# Minibinder design at a threonine loop of a Cupin 2 barrel protein

A threonine sits in the middle of this site, offering both its hydroxyl and its backbone for hydrogen bonds, with tryptophan, histidine and proline rings close by in the same loop. It belongs to the target, a Cupin 2 conserved barrel domain-containing protein from the Terrabacteria group. All structures and binding effects described here are computed predictions, and none has been measured.

Target sequence: MEVGRLDMRPGRNDDLVSGAMSTAHVTVEETAGGGELAWHTAPVRQLVVTLSGTLQFVTRDGEQFVLYPGDILLAEDTVGSGHQWQLVGDDPWRRMYVVLAPGTEVAFIPE

Starting design, a minibinder of 79 residues: LNFISWKEIDFIGPRIREVLEANPDYVAVQKTKDYAIIYKRIGDEYKEVGVLIYDAGLDIYILQIFDDDGEQIVNINEN

Predicted complex (target, then binder):
């Protein structure tokens, strides 16, 4: 499981663009303030894009991260020791789940 | 903690049910309509061992159980 950014390259009109990624589906979810989820692994390989709210998560090896709006998480820990999370503050956590198609390459830069 | 029998939880599919039936020491604390924490009864104590989730976005039922070392011993996604 990694927090970071997509590797971006020059595109049309000098815009920056990620590589194309094949997806299975996309959902947007909202969890009210005070929400949490106990130790678990990701159900599928996916990107988690925080739209609003603040999330703290912890991996079983003790790494702690805080996700802010605009942060992207690559959730690839579909097996193993897992992670848990809880919301910070009273604002809802709104996020987009982008489920990656099997075998999709993702150029992701951990930060 | 308000432990309940997992049999009272309505988001359990047949493969998850088979695992829970094989482990009579497992009990649940339901956190939301779609999320319960699984505990193992050990004498008079309870140890958190996993999660039972209905993921509405994926339309799947999820059971994950971990051993004392944090190693995953059950990982079922079912729909």
């Amino acid at each position: 499981m990694e927090v970071g950014r997509l590797d971006m390259r020059p595109g049309r009109n000098d815009d920056l663009v990620s590589g194309a990624m094949s997806t299975a589906h996309v959902t947007v979810e909202e969890t009210a303030g005070g929400g949490e989820l106990a130790w678990h692994t990701a159900p599928v390989r996916q990107l988690v894009v925080t739209l609003s709210g603040t999330l703290q998560f912890v991996t079983r090896d003790g790494e702690q991260f805080v996700l802010y709006p605009g942060d992207i998480l690559l959730a690839e820990d579909t097996v193993g020791s897992g992670h848990q999370w809880q919301l910070v503050g009273d604002d809802p956590w709104r996020r987009m789940y982008v489920v990656l198609a099997p075998g999709t390459e993702v150029a992701f830069i951990p930060e | 903690l308000n432990f309940i029998s997992w049999k009272e939880i309505d988001f359990i599919g047949p493969r998850i049910r088979e695992v829970l039936e094989a482990n009579p020491d497992y009990v649940a604390v339901q956190k939301t309509k779609d999320y319960a924490i699984i505990y193992k009864r050990i004498g008079d104590e309870y140890k958190e061992v996993g999660v039972l989730i209905y993921d509405a976005g994926l339309d799947i039922y999820i059971l994950q159980i971990f051993d004392d070392d944090g190693e995953q011993i059950v990982n079922i996604n079912e729909n």

The binder meets the target mainly through its strands. Binder Q64 hydrogen-bonds to that threonine, target T41, while binder F66 lies against target W39 and H40. On one side, binder K31 forms a salt bridge with target E36, and binder Y35, I37, V51 and I53 cover target L37 and A38. On the other, binder L58 reaches from a loop to target H25, P43 and V44.

Each design adds mutations to the running best, initially the starting design, and is compared with it. Mutations carry forward only when a design becomes the new running best.

## The target loop from E36 to V44

Design 1 makes I53L/Q64R, and predicted binding is greatly reduced. Binder I53, on strand 3, rests against target L37, while binder Q64, on strand 4, touches target H40 and bonds to the backbone and side chain of T41. The variant has no reliable placement on the target. Arginine may be too long to reproduce the glutamine's bonds, though the altered branching at position 53 could also contribute.

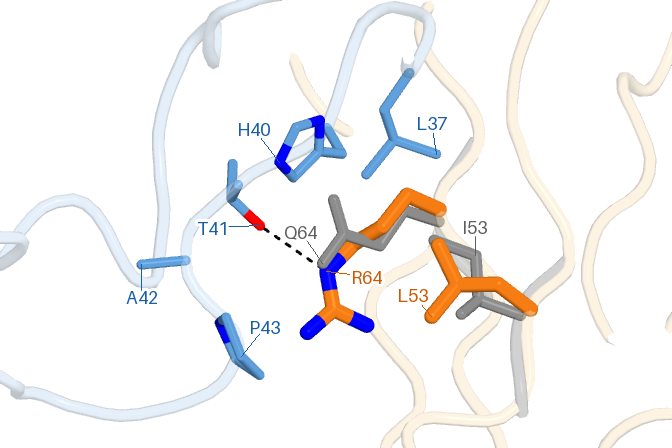
Q64R and I53L near target L37, H40, T41 and P43, with old side chains in gray, new ones in orange and target residues in blue. In every panel, a dashed line is a polar contact in that particular model; the text counts only contacts that most of the models share.

Design 2, Y35F/L58F, also sharply reduces predicted binding. Binder Y35, on strand 2, lies over target E36 and L37 and hydrogen-bonds to E36 and the backbone of A38. Phenylalanine keeps the ring but lacks the hydroxyl, and at binder position 58 it adds bulk beside target H25, P43 and V44. No dependable complex emerges, and either mutation could be responsible.

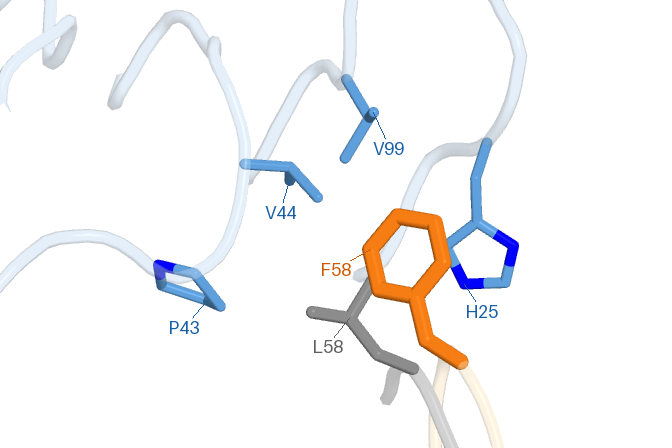
L58F beside target H25, P43, V44 and V99.

With Q64N/N77K in design 3, predicted binding is greatly improved. Binder N64 keeps the hydrogen bonds to target T41 and the contact with H40, although the shorter amide no longer presses against T41. On strand 5, binder K77 retains the bond to the target P43 backbone and also leans on that proline. A compact amide and lysine's longer hydrocarbon stem may both fit better, but their effects are not separated. This becomes the running best.

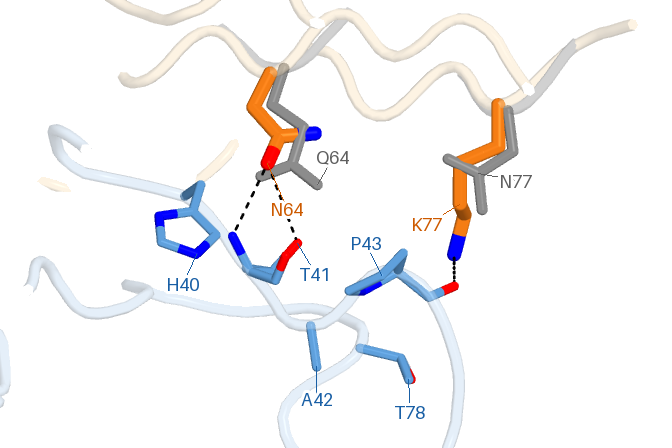
Q64N and N77K with target H40, T41, A42, P43 and T78.

Design 4 carries Y35S/K77T and shows a large reduction in predicted binding. Serine has a hydroxyl but lacks the ring that binder Y35 lays across target E36 and L37. Threonine likewise lacks the long chain that binder K77 sets against target P43. Lost reach is a plausible cause, though the model cannot place this variant with confidence.

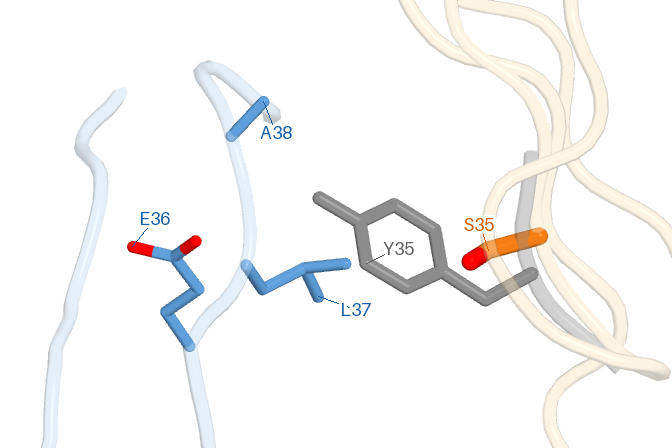
Y35S next to target E36, L37 and A38.

## The target surface around A38, W39 and G80

Design 5 introduces E48D/Q72R, which strongly reduces predicted binding. Binder E48, on strand 3, only grazes target A38 and W39. Binder Q72, in a loop, is more involved, bonding to target T41 and the backbone of G80. Arginine adds length and charge and removes the amide's acceptor oxygen, making it the likelier culprit. That remains an inference, since the mutations come together and the resulting complex is uncertain.

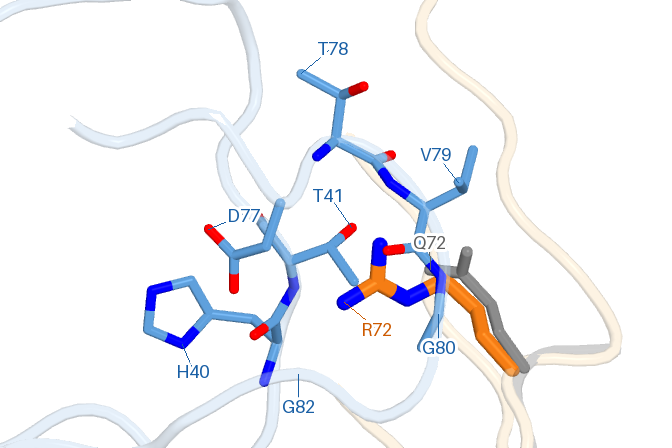
Q72R, with the variant overlaid on the earlier design's pose, near target T41, T78, V79 and G80.

In design 6, V51W/F66Q, predicted binding is again much reduced. In the running best, binder V51 on strand 3 touches target A38, and binder F66 on strand 4 sits among target W39, H40, R60 and S81. The variant docks differently: its W51 meets target A24, A101 and P102, and its Q66 has no consistent partner. Crowding at one position, loss of the aromatic ring at the other, or both may displace the binder.

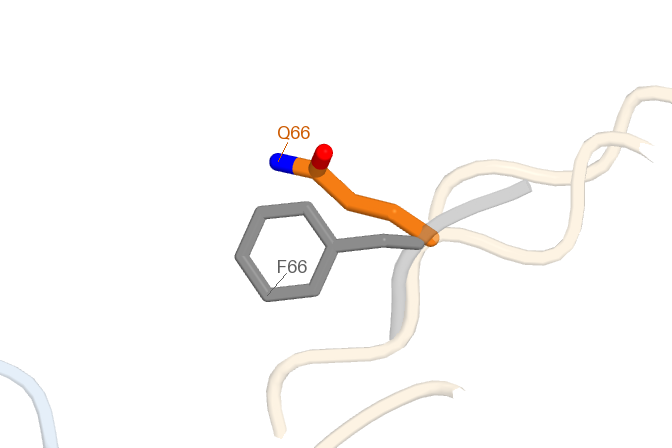
F66Q, with the old binder overlaid on the new pose and no target residue close enough to draw.

Design 7 pairs Y35K/D55Y, and predicted binding is reduced by a wide margin. Binder D55, on strand 3, lies near the similarly charged target E29, so a neutral replacement should ease repulsion. Lysine at binder position 35, however, gives up the ring and hydroxyl that engage target E36 through A38. Any attraction to E36 appears insufficient to rescue the pair, which has no well-defined binding mode.

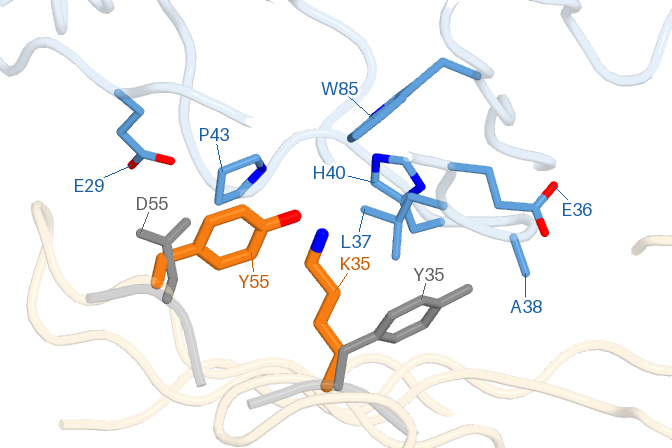
Y35K and D55Y with target E29, E36, L37, A38, H40 and P43.

Y35E/F66I, design 8, greatly reduces predicted binding. Glutamate would bring a negative charge toward target E36, where binder Y35 supplies a hydrogen bond. Isoleucine keeps binder position 66 hydrophobic but offers no flat ring to target W39 and H40. Both are plausible costs, and without a trustworthy arrangement neither can be singled out.

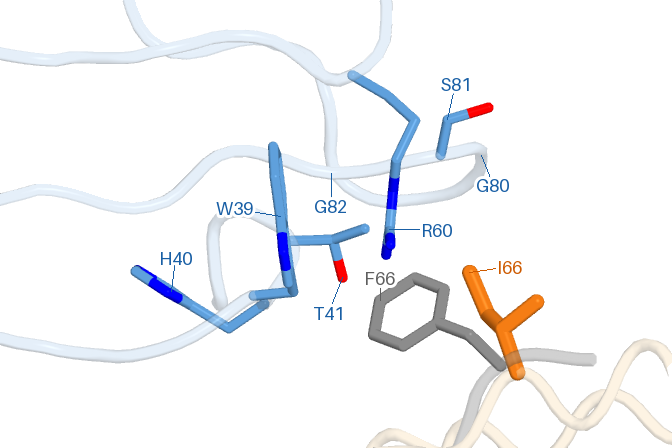
F66I, with the variant superimposed on the earlier design's pose, among target W39, H40, R60 and S81.

## The target patch at H25, P43 and V44

Design 9 makes L58K alone, and predicted binding is sharply reduced. In the running best, this binder loop leucine nestles against target P43 and V44. The lysine variant finds no convincing placement, plausibly because a charged tip is a poor partner for these nonpolar side chains.

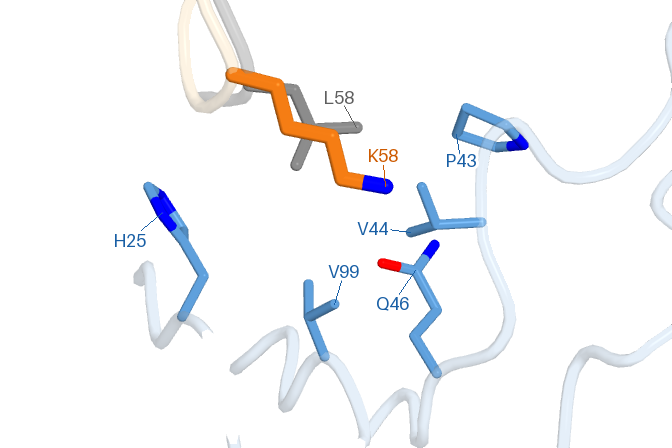
L58K, with the variant overlaid on the earlier design's pose, near target H25, P43, V44 and V99.

Design 10 changes the same position with L58F, and the reduction in predicted binding is also large. Binder F58 contacts target H25, V44 and V99 but loses the leucine's contact with P43. Together with the lysine result, this suggests that the patch selects for shape as well as hydrophobicity. Reaching additional residues does not guarantee a better fit.

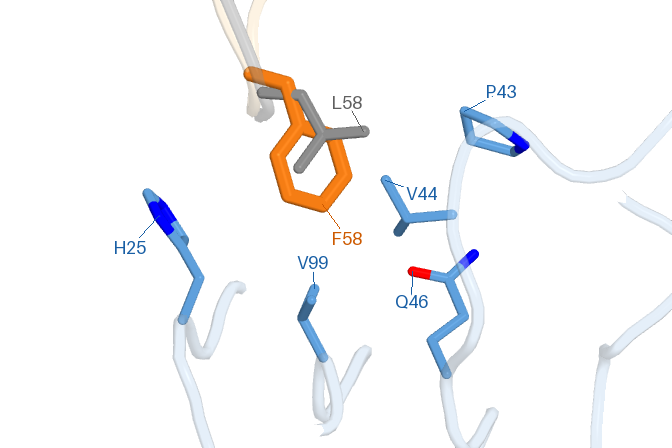
L58F among target H25, P43, V44, Q46 and V99.

Design 11, L58F/K77R, leaves predicted binding greatly reduced. Binder F58 again trades target P43 for H25 and V99. Binder R77 stays against target P43 and bonds to the backbones of A42, P43 and T78, yet the pair still fares poorly. Because L58F is damaging alone, it probably explains the loss, and the value of arginine remains open.

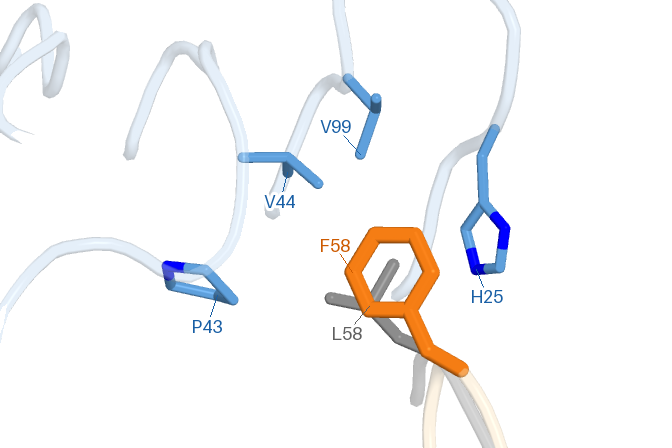
L58F with target H25, P43, V44 and V99.

## Target H40, T41 and their neighbors

Design 12 brings in A28F/I62Q, and predicted binding is improved. Binder position 28, on strand 1, has no persistent target contact before or after. On strand 4, binder I62 only brushes target P43, whereas Q62 hydrogen-bonds to the backbone and side chain of target T41.

The surroundings adjust too. Binder V51 and I53 gain contact with target H40, and binder N75 gains a bond to target T41. Binder Q72 loses its bond to that threonine, and binder K77 its bond to the target P43 backbone. Better pairing of the target loop's polar groups by glutamine is the likelier explanation, although an indirect effect of A28F is possible. Both mutations enter the running best.

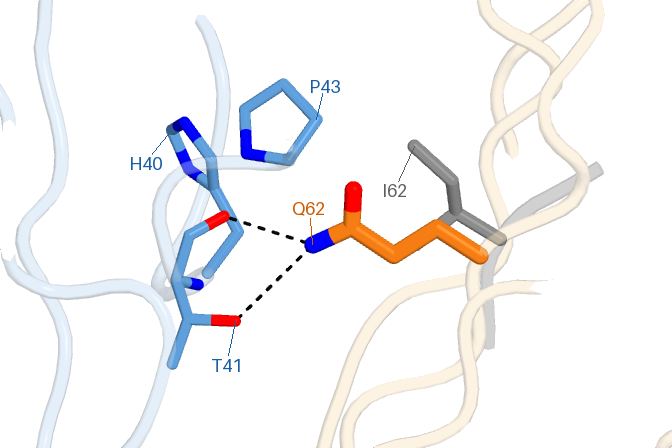
I62Q beside target H40, T41 and P43.

For design 13, V51Y/F66Y, predicted binding is heavily reduced. Binder V51 now touches target A38 and H40, while binder F66 meets target W39, H40 and S81. Tyrosine adds considerable bulk at the first position and, at the second, a hydroxyl that may lack a partner. The complex is too uncertain to show which matters more.

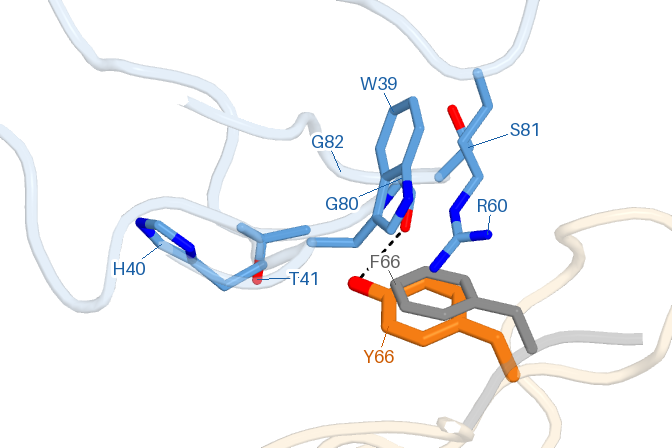
F66Y near target W39, H40, T41, R60 and S81.

Design 14 combines Y35K/D55F and reduces predicted binding. Binder F55 removes the negative charge near target E29 and reaches target P43. Binder K35, however, retains only the contact with target L37, losing the tyrosine's hydrogen bonds and forming no salt bridge with E36. Binder I37 also leaves target A38, and binder K77 loses a bond to the target A42 backbone. The losses around position 35 seem to outweigh any benefit at 55.

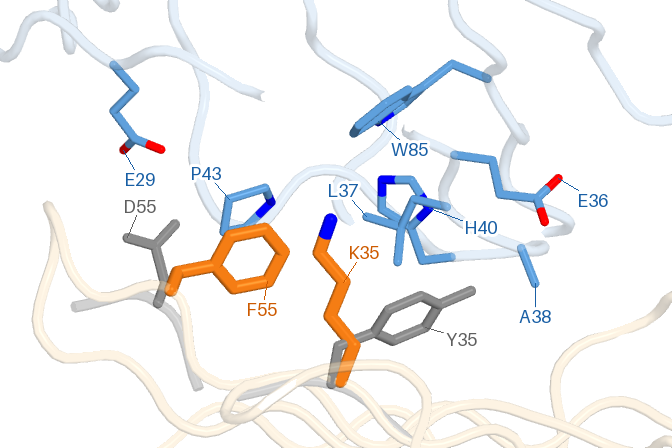
Y35K and D55F with target E29, E36, L37, A38, H40 and P43.

With Q72L alone, design 15 has reduced predicted binding. Binder L72 touches target T41 and V79, but its side chain cannot make the glutamine's hydrogen bond to the target G80 backbone. Binder N75 and K77 also lose bonds to target T41, and binder N64 loses contact with target H40. The glutamine appears to support a polar network that hydrophobic contact does not replace.

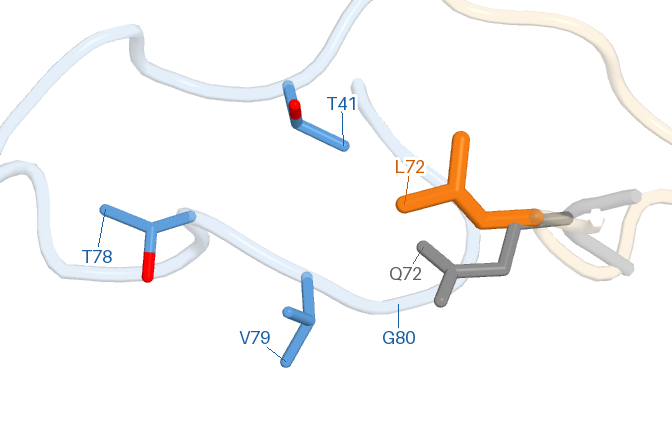
Q72L beside target T41, T78, V79 and G80.

Design 16 makes Q62K/G70S, and predicted binding is greatly reduced. Binder Q62 can both donate and accept hydrogen bonds at target T41, whereas a lysine side chain only donates. Binder G70 bonds through its backbone to target S81, and serine might disfavor the loop shape this requires. No clear docking arrangement is available to distinguish these possibilities.

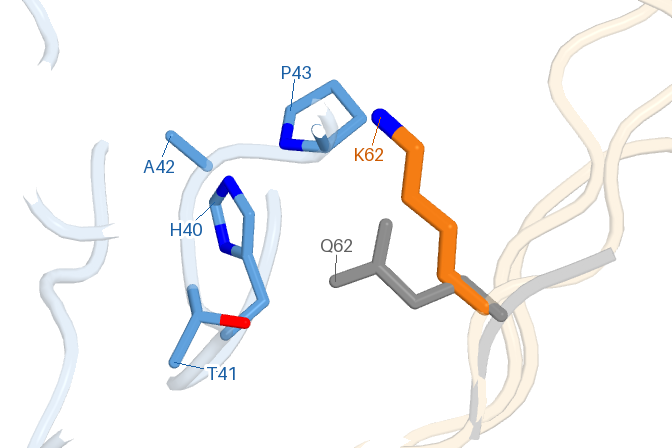
Q62K, with the variant superimposed on the earlier design's pose, near target H40, T41, A42 and P43.

Design 17 makes D55W alone, and predicted binding is improved. The binder aspartate near target E29 gives way to an indole that spans target L37, H40 and P43, although binder N64 loses its contact with H40. The gain probably reflects relief of charge repulsion, broader nonpolar contact, or both. It also suggests that Y35K burdens the earlier designs with an aromatic residue at 55, though those rings are never tested alone. D55W joins the running best.

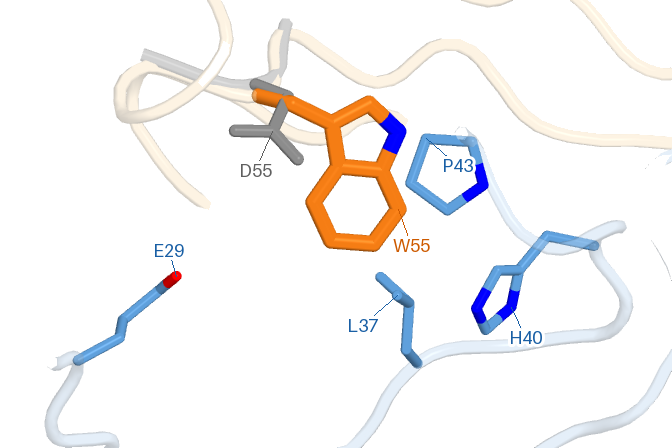
D55W with target E29, L37, H40 and P43.

Design 18, V51W, greatly reduces predicted binding. Binder V51 fits against target A38 and H40, and the tryptophan variant cannot be placed reliably. This single mutation agrees with the earlier pairs containing tryptophan or tyrosine here, suggesting too little room for a large ring.

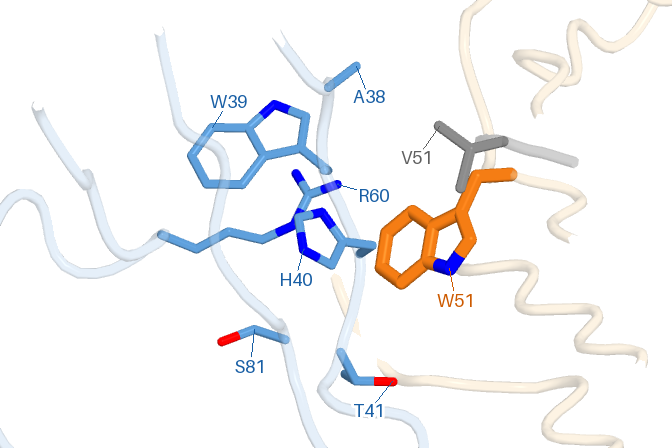
V51W near target A38, W39, H40 and T41.

## The interface as a whole

The best design overall is design 17, which carries A28F/D55W/I62Q/Q64N/N77K. Its predicted binding is greatly improved over the starting design, and its interface is modelled with confidence.

Final sequence: LNFISWKEIDFIGPRIREVLEANPDYVFVQKTKDYAIIYKRIGDEYKEVGVLIYWAGLDIYQLNIFDDDGEQIVNIKEN

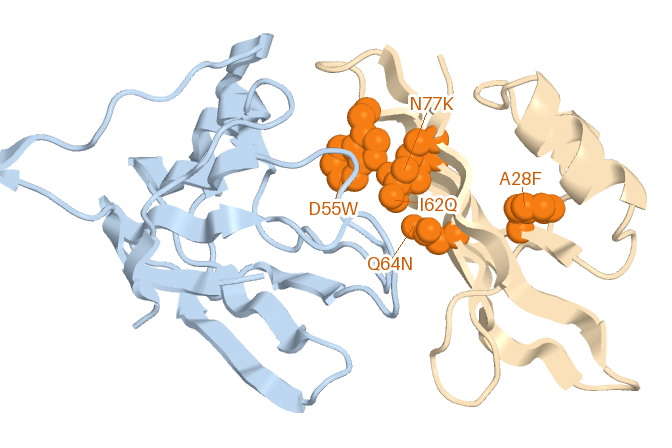
The whole final complex, with the target in pale blue, the binder in pale orange and side chains that differ from the start as orange spheres.

The predictions favor a polar center built around target T41. Neutral amides at binder positions 62 and 64 engage its hydroxyl and backbone, while binder N75 and K77 link it to the backbone of target T78. Binder G70 and Q72 hold the adjoining target loop at S81 and G80. Leucine at 72 reduces predicted binding, and designs with a positive charge at 62, 64 or 72 all fare poorly, although each carries another mutation.

Around that center, the predictions favor side chains matched to the available space. On the binder, these are a broad tryptophan at 55 across target L37, H40 and P43, a compact valine at 51 against target A38, and leucine at 58 beside target P43 and V44. Paired mutations also support keeping binder Y35 for target E36 through A38, and binder F66 for target W39 and H40. The clearest binder features to avoid are a large ring at 51, lysine or phenylalanine at 58, and an aspartate at 55 facing target E29.